A binder for the DUF3785 domain-containing protein from Bacillota faced a problem of mixed chemistry. The site combined aromatic and aliphatic side chains, which favor burial, with acidic groups and exposed backbone, which need polar partners if they lose their water. A helical minibinder of 72 residues had to accommodate both across the target's strands and loops. All structures and effects described here came from a structural model, and are plausible predictions that remain unverified by experiment.

Target sequence: MNFKLENKFSFDGKEYCLNEEKLDYFVNDEINPIEDIDEKKVIEILNNSDNVEFTKAFFDLPCDVCKEGVSEKKKFFDFLGFNFYIYTKNNQYVVSTLDKEYEGMSYNRLQRSGKINGSYIVLINVCRNCGSYSIEIEEFEV

Starting binder: NETRAEEVEEVFLEARRNMRYILRKAPKDEMRERFERYMEWVRKKVPEDVYREVYDRAIAEFEARLAAILAN

At the start, the binder's first helix lay against target F59, L61 and F140 and offered arginines to target E136 and E138. Its second helix met target F58, D60 and F76, and its third contributed a salt bridge from R65 to target E138. Each step made replacements in the current lead, the best binder up to that point, and was judged against it.

## Step 1: N18M

N18M gave a much poorer predicted binder. In the first helix, N18 had packed against target F59 and hydrogen-bonded to the backbone of target F58. The methionine variant could not be placed with confidence, plausibly because a thioether cannot stand in for the amide's hydrogen bonding.

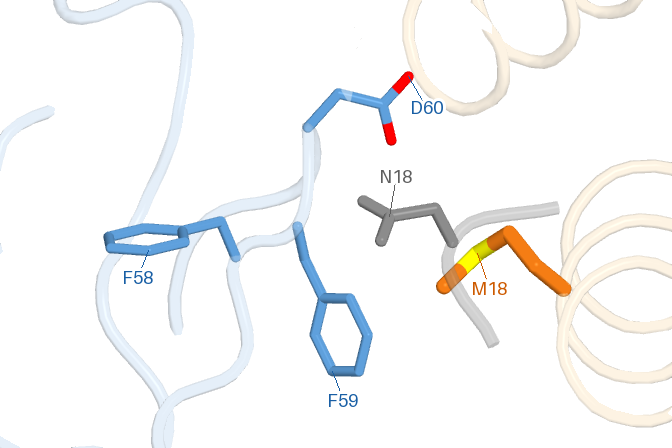
N18M beside target F58, F59 and D60, with the old side chain in gray, the new one in orange and target residues in blue. Each close-up shows one of several predicted models, with close polar atoms joined by dashes; only those that persist from model to model count as bonds in the text.

## Step 2: R34Y

The predicted effect of R34Y was positive, and the variant became the current lead. On the second helix, tyrosine kept arginine's packing against target D60 and L61 but gave up its salt bridge and backbone hydrogen bond to D60. Neighbors took over: binder N18 turned from target F58 to hydrogen-bond with D60's side chain and backbone, and binder R37 also bonded to that backbone. This rearrangement may explain the gain.

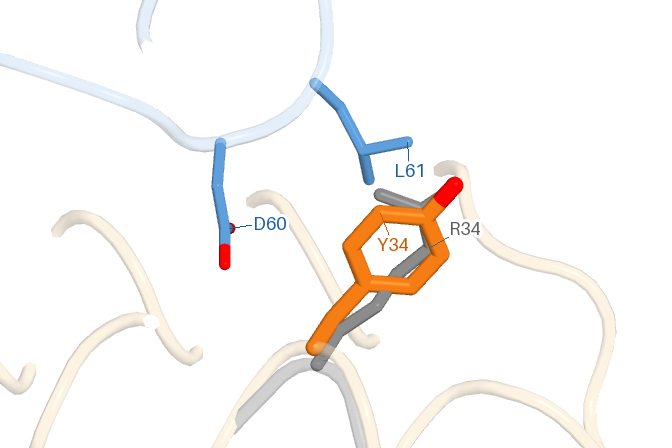
R34Y with target D60 and L61.

## Step 3: Y21R+Y38A

Y21R+Y38A had a strongly negative predicted effect. In the first helix, Y21 had packed against target F59 and L61 and hydrogen-bonded to the backbone of target P62. Arginine kept that bond, added one to L61's backbone, and traded packing on L61 for target F79. Y38, on the second helix, had only grazed target F58, D60 and F76, and alanine no longer reached F58. This step alone could not apportion the loss.

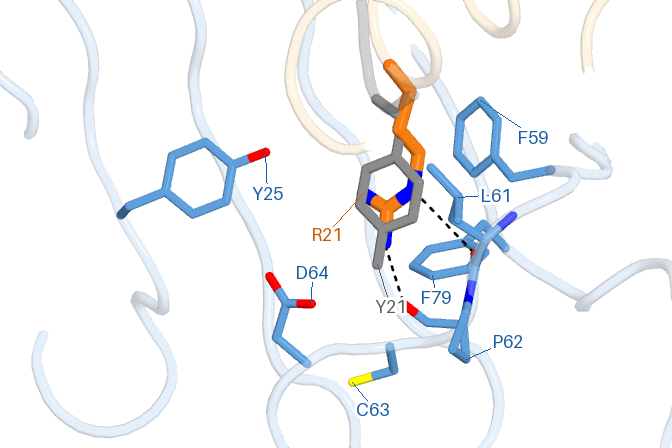
Y21R among target Y25, F59, L61, P62, D64 and F79.

## Step 4: R16A

With R16A, the design was a poorer predicted binder. Arginine had reached from the first helix to form a salt bridge with target E138 and pack against target F140, whereas alanine made no lasting contact. Binder N18 also lost its bonds to target D60. Either the missing charge or the missing bulk could have mattered.

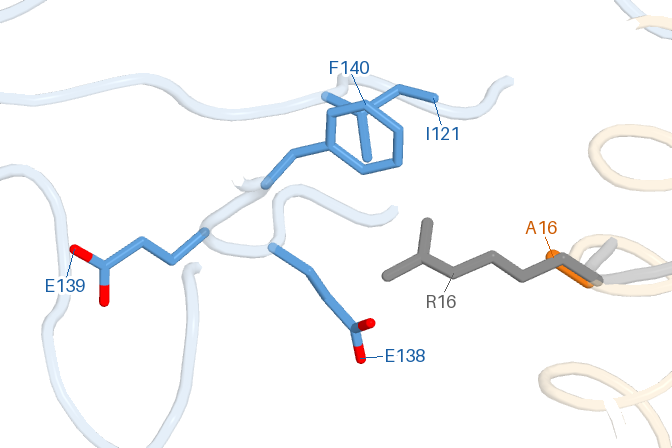
R16A near target I121, E138 and F140.

## Step 5: Y21R

On its own, Y21R had a negative predicted effect. Arginine again bonded to the backbone of target L61 and P62, and packed against F59 and F79 while leaving L61. A flexible, charged chain probably suited this nonpolar patch less well than tyrosine's ring. The loss was smaller than in step 3, implicating Y38A there.

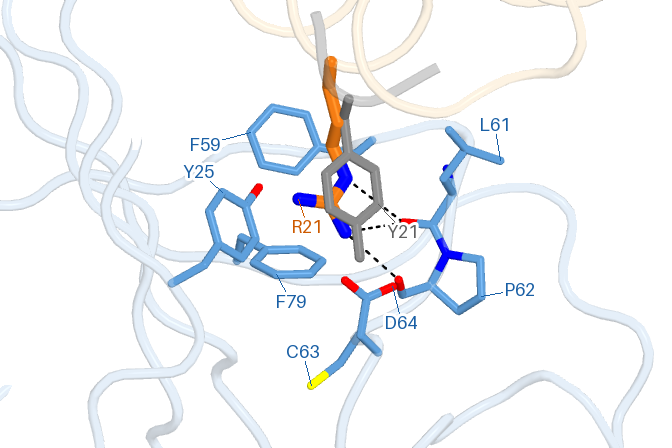
Y21R with target F59, L61, P62 and F79.

## Step 6: Y21W

Y21W yielded a poorer predicted binder. Tryptophan kept the packing against target F59 and L61 and added F79, but its hydrogen bond went to the backbone of L61 instead of P62. Aromatic character was evidently insufficient, suggesting that tyrosine's shape and hydroxyl position mattered together.

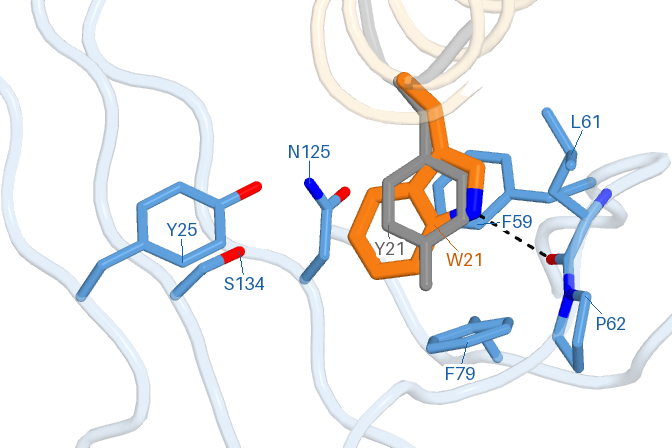
Y21W beside target F59, L61, P62 and F79.

## Step 7: Y34R+Y38A

For Y34R+Y38A, the predicted effect was strongly negative. Y34 had lain against target D60 and L61, but the variant had no reliable binding arrangement. Since the starting design had docked with R34, the result pointed to Y38A. The faint target contacts of Y38 hardly explained this; it may have supported the binder's own fold.

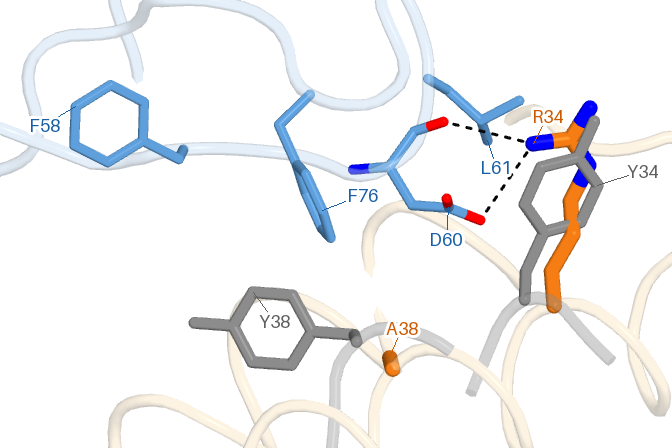
Y34R+Y38A near target F58, D60, L61 and F76.

## Step 8: E14K

E14K made a far poorer predicted binder, with no well-defined complex. E14, in the first helix, had only brushed target K56 and A57, so direct contacts explained little. Reversing its charge may have introduced repulsion from K56 or from the binder's nearby arginines.

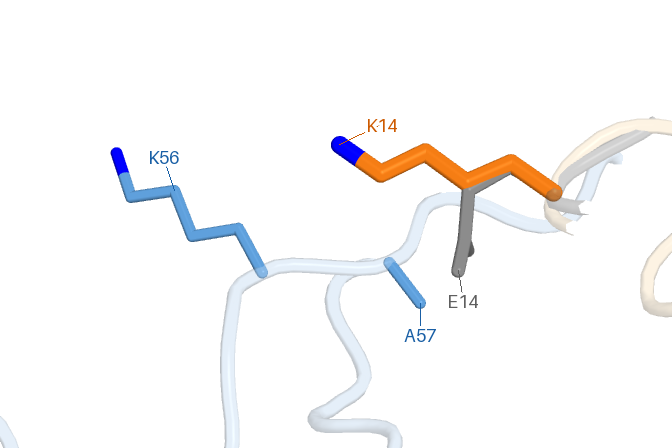
E14K near target K56 and A57, with the variant laid onto the earlier design's pose.

## Step 9: R17E+Y34M

The predicted effect of R17E+Y34M was sharply negative, leaving the binder's position uncertain. From the first helix, R17 had packed against target F59, G81, L123 and N125 and hydrogen-bonded to N125 and the I124 backbone. Glutamate is shorter and cannot donate those bonds, a likely cause, although Y34M also removed the ring lying against target D60 and L61.

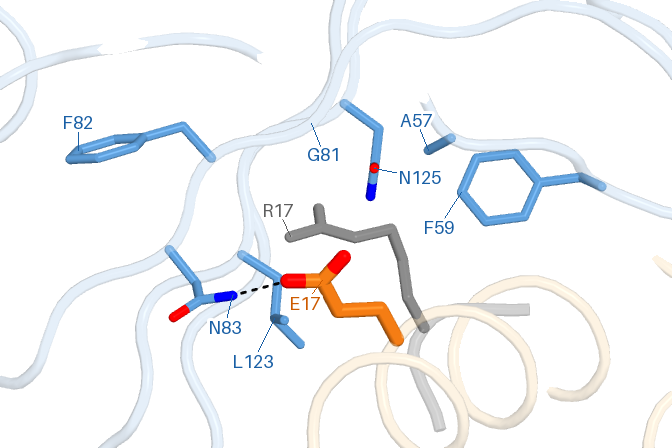
R17E among target F59, G81, L123 and N125.

## Step 10: R16L+W41F

R16L+W41F produced a much better predicted binder, which became the current lead. Leucine lost the salt bridge to target E138 but kept the packing against target F140. On the second helix, phenylalanine met target F58 and F76 as tryptophan had. Binder R17 gained a bond to the backbone of target F82. Beside step 4, this suggested that position 16 needed bulk more than charge, though neither replacement could be credited separately.

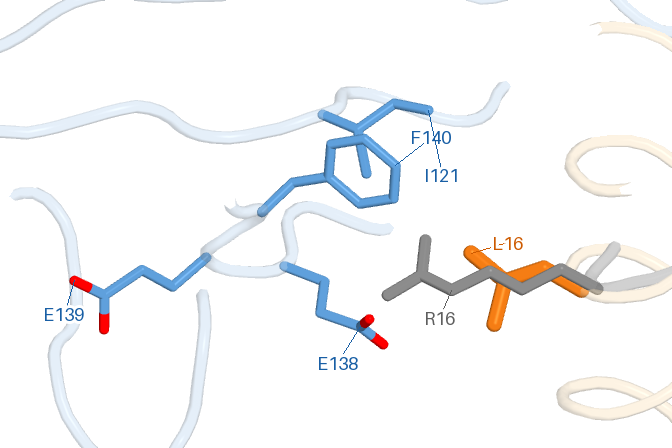
R16L near target I121, E138 and F140.

## Step 11: N18F+R37D

N18F+R37D was strongly negative in its predicted effect. Phenylalanine packed against target F59 and D60 but could not make asparagine's hydrogen bonds to D60. Binder R37 had gripped that same residue through packing, a salt bridge and a backbone bond, while aspartate made no stable contact. Together the replacements probably deprived D60 of polar partners and set a like charge nearby.

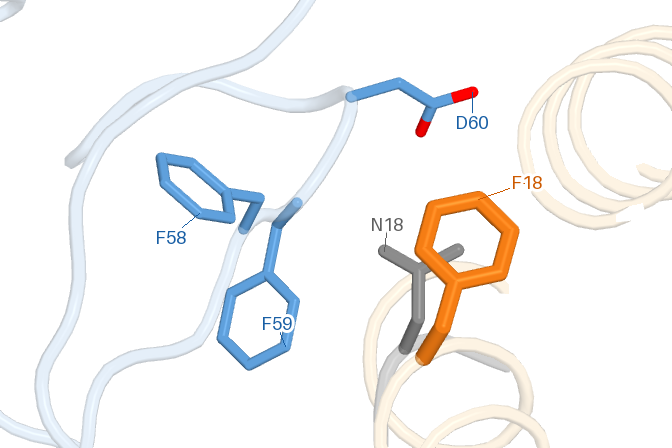
N18F beside target F58, F59 and D60.

## Step 12: R24L

A far poorer predicted binder resulted from R24L, and no dependable complex emerged. In the first helix, R24 had packed against target Y25. That modest contact did not fully explain the loss, but leucine lacks both arginine's reach and the positive charge suited to an aromatic face in acidic surroundings.

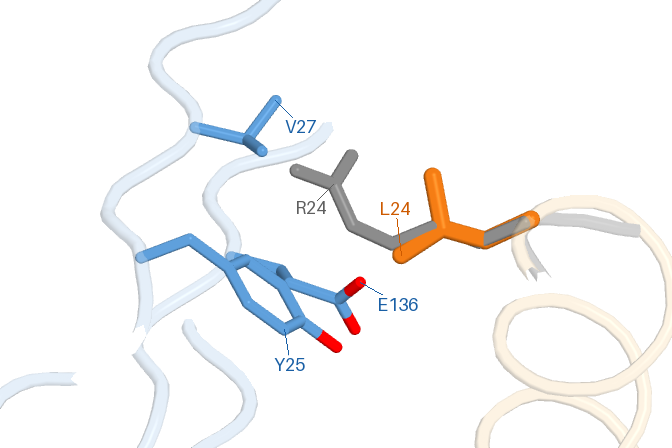
R24L near target Y25, V27 and E136, with the variant superimposed on the earlier design's pose.

## Step 13: R17L+I22F

R17L+I22F had a large negative predicted effect, and the binder found no clear placement. Leucine could not supply R17's hydrogen bonds to target N125 and the backbone of F82 and I124. Binder I22 had only skimmed target D60 and L61, though phenylalanine might have crowded them. As in step 9, losing R17 was a plausible cause but was not isolated.

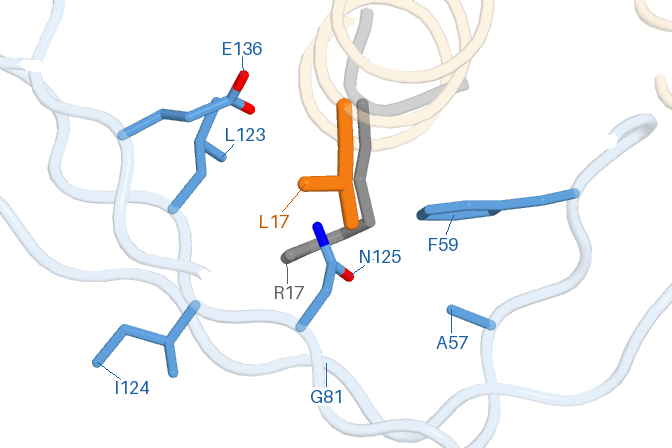
R17L with target F59, G81, I124 and N125.

## Step 14: N18Y+I22V

The N18Y+I22V variant was a poorer predicted binder. Tyrosine still packed against target F59 but made none of asparagine's bonds to target D60, and binder R37 lost its bond to that residue's backbone. Valine at position 22 only grazed target L61. The weakened polar network was the likelier explanation, consistent with the other replacements of N18.

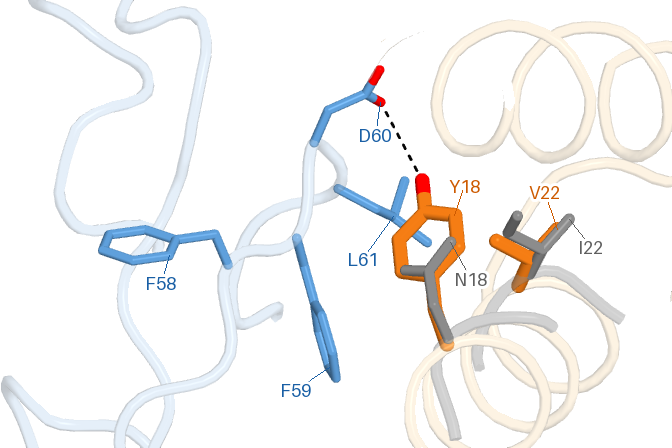
N18Y+I22V near target F58, F59, D60 and L61.

## Step 15: Y34R

Y34R had an essentially neutral predicted effect, and the current lead kept tyrosine. Arginine packed against target D60 and L61 and restored its salt bridge and backbone bond to D60. Meanwhile binder N18 returned to target F58, and binder R37 lost its backbone bond. The two networks seemed interchangeable here, so the advantage in step 2 apparently depended on the rest of the binder.

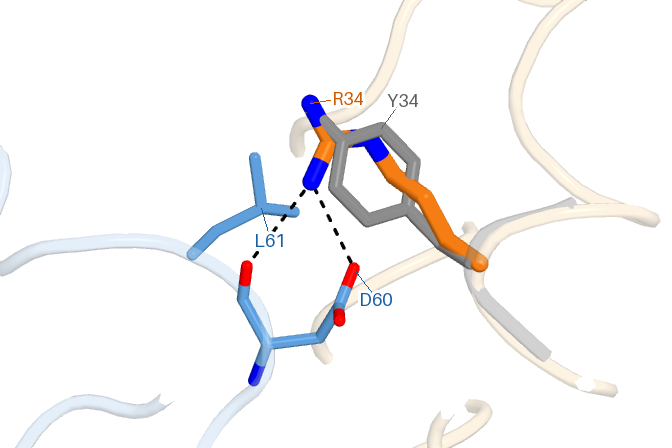
Y34R with target D60 and L61.

## Step 16: L13V

L13V gave a better predicted binder and was carried forward. In the first helix, valine kept leucine's packing against target I121 and F140 and added N83, while binder L16 gained packing against target L123 and E138. The shorter side chain may have let the helix settle more snugly on the strands.

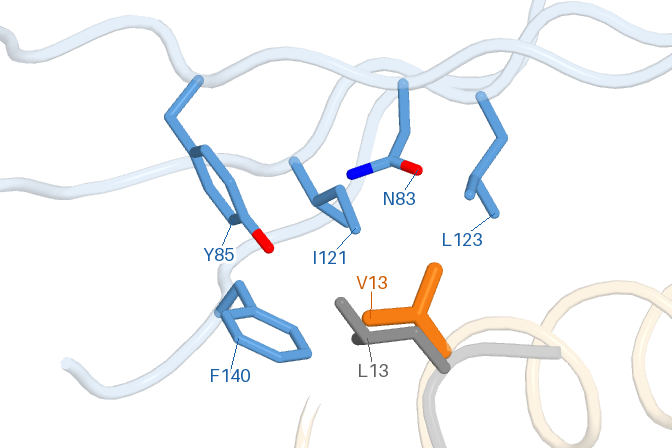
L13V among target N83, Y85, I121, L123 and F140.

## Step 17: E14D+Y21L

With E14D+Y21L, the predicted effect was heavily negative. Leucine touched only target F59, losing tyrosine's packing against L61 and P62 and its backbone bond to P62. Aspartate kept the charge at position 14, whose faint contacts shifted from target A57 and N83 to F59. Earlier results made Y21L the likelier cause, without excluding a cost from E14D.

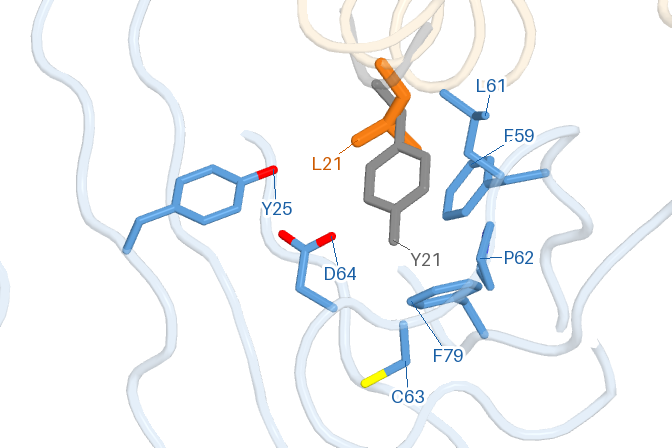
Y21L beside target F59, L61, P62 and F79.

## Step 18: R24E

R24E left a much poorer predicted binder that could not be docked with confidence. It removed the arginine resting on target Y25 and put a negative charge near target E136. Repulsion may have contributed, but neutral leucine had fared badly too, so the loss of arginine itself probably mattered.

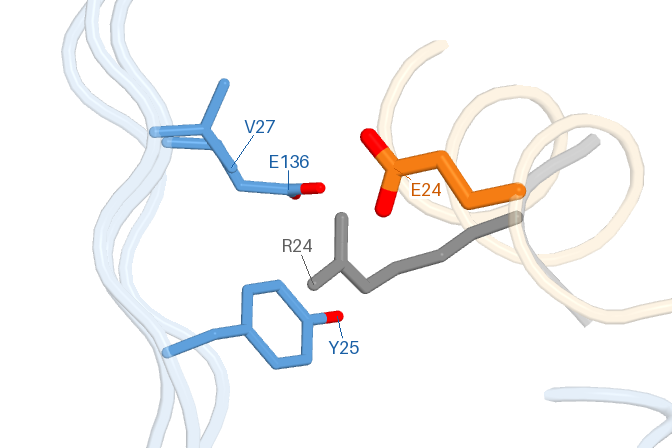
R24E near target Y25, V27 and E136, with the variant overlaid on the earlier design's pose.

## Step 19: R20S+I22L

The predicted effect of R20S+I22L was markedly negative, with no trustworthy binding arrangement. In the first helix, R20 had packed against target E136 and formed salt bridges with E136 and E138, which short, neutral serine could not reproduce. That seemed a likelier cause than the conservative change at I22, which lay at the fringe of target D60 and L61, though the two were not separated.

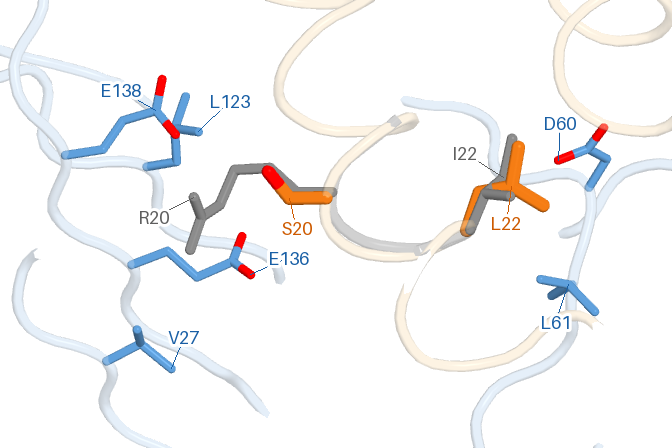
R20S+I22L near target D60, L61, E136 and E138, with the variant laid onto the earlier design's pose.

## What the target favored

The best design came from step 16 and carried L13V+R16L+R34Y+W41F. It was a far better predicted binder than the starting design, with a confidently modelled interface.

Final binder: NETRAEEVEEVFVEALRNMRYILRKAPKDEMREYFERYMEFVRKKVPEDVYREVYDRAIAEFEARLAAILAN

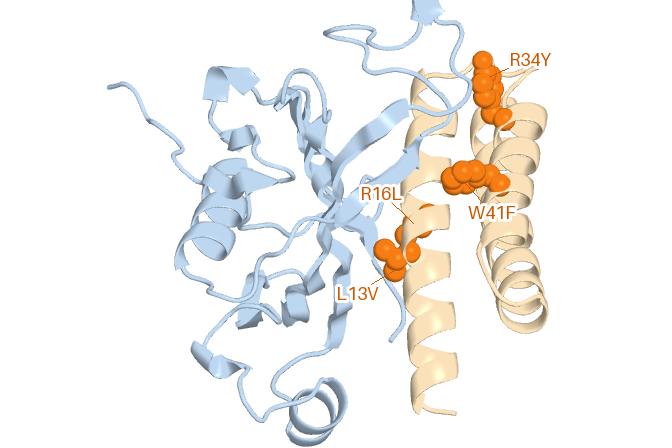
The final complex, with the target in pale blue, the binder in pale orange and side chains differing from the start as orange spheres.

The predictions favored a first helix that matched each patch of the target in turn. Compact nonpolar side chains, binder V13 and L16, suited the surface around target I121, L123 and F140. Binder R17 supplied length and hydrogen-bond donors at target N125 and the neighboring backbone, while binder R20 answered target E136 and E138, and binder R24 lay on target Y25. Tyrosine at binder position 21 was preferred for combining packing on target F59 and L61 with a bond to the P62 backbone.

Around target D60, the predictions favored polar partners, namely binder N18 and R37, with tyrosine or arginine serving about equally at position 34 late in the series. Phenylalanine at binder position 41 fitted against target F58 and F76. The support for L16, R17, R20, R37 and F41 came from paired replacements and was therefore less direct.

The predictions argued against bulky or nonpolar residues at binder position 18, alanine at 16 or 38, lysine at 14, and giving up the arginines at 17, 20, 24 or 37. Positions 14 and 38 also warned against treating a residue as expendable merely because it hardly touched the target.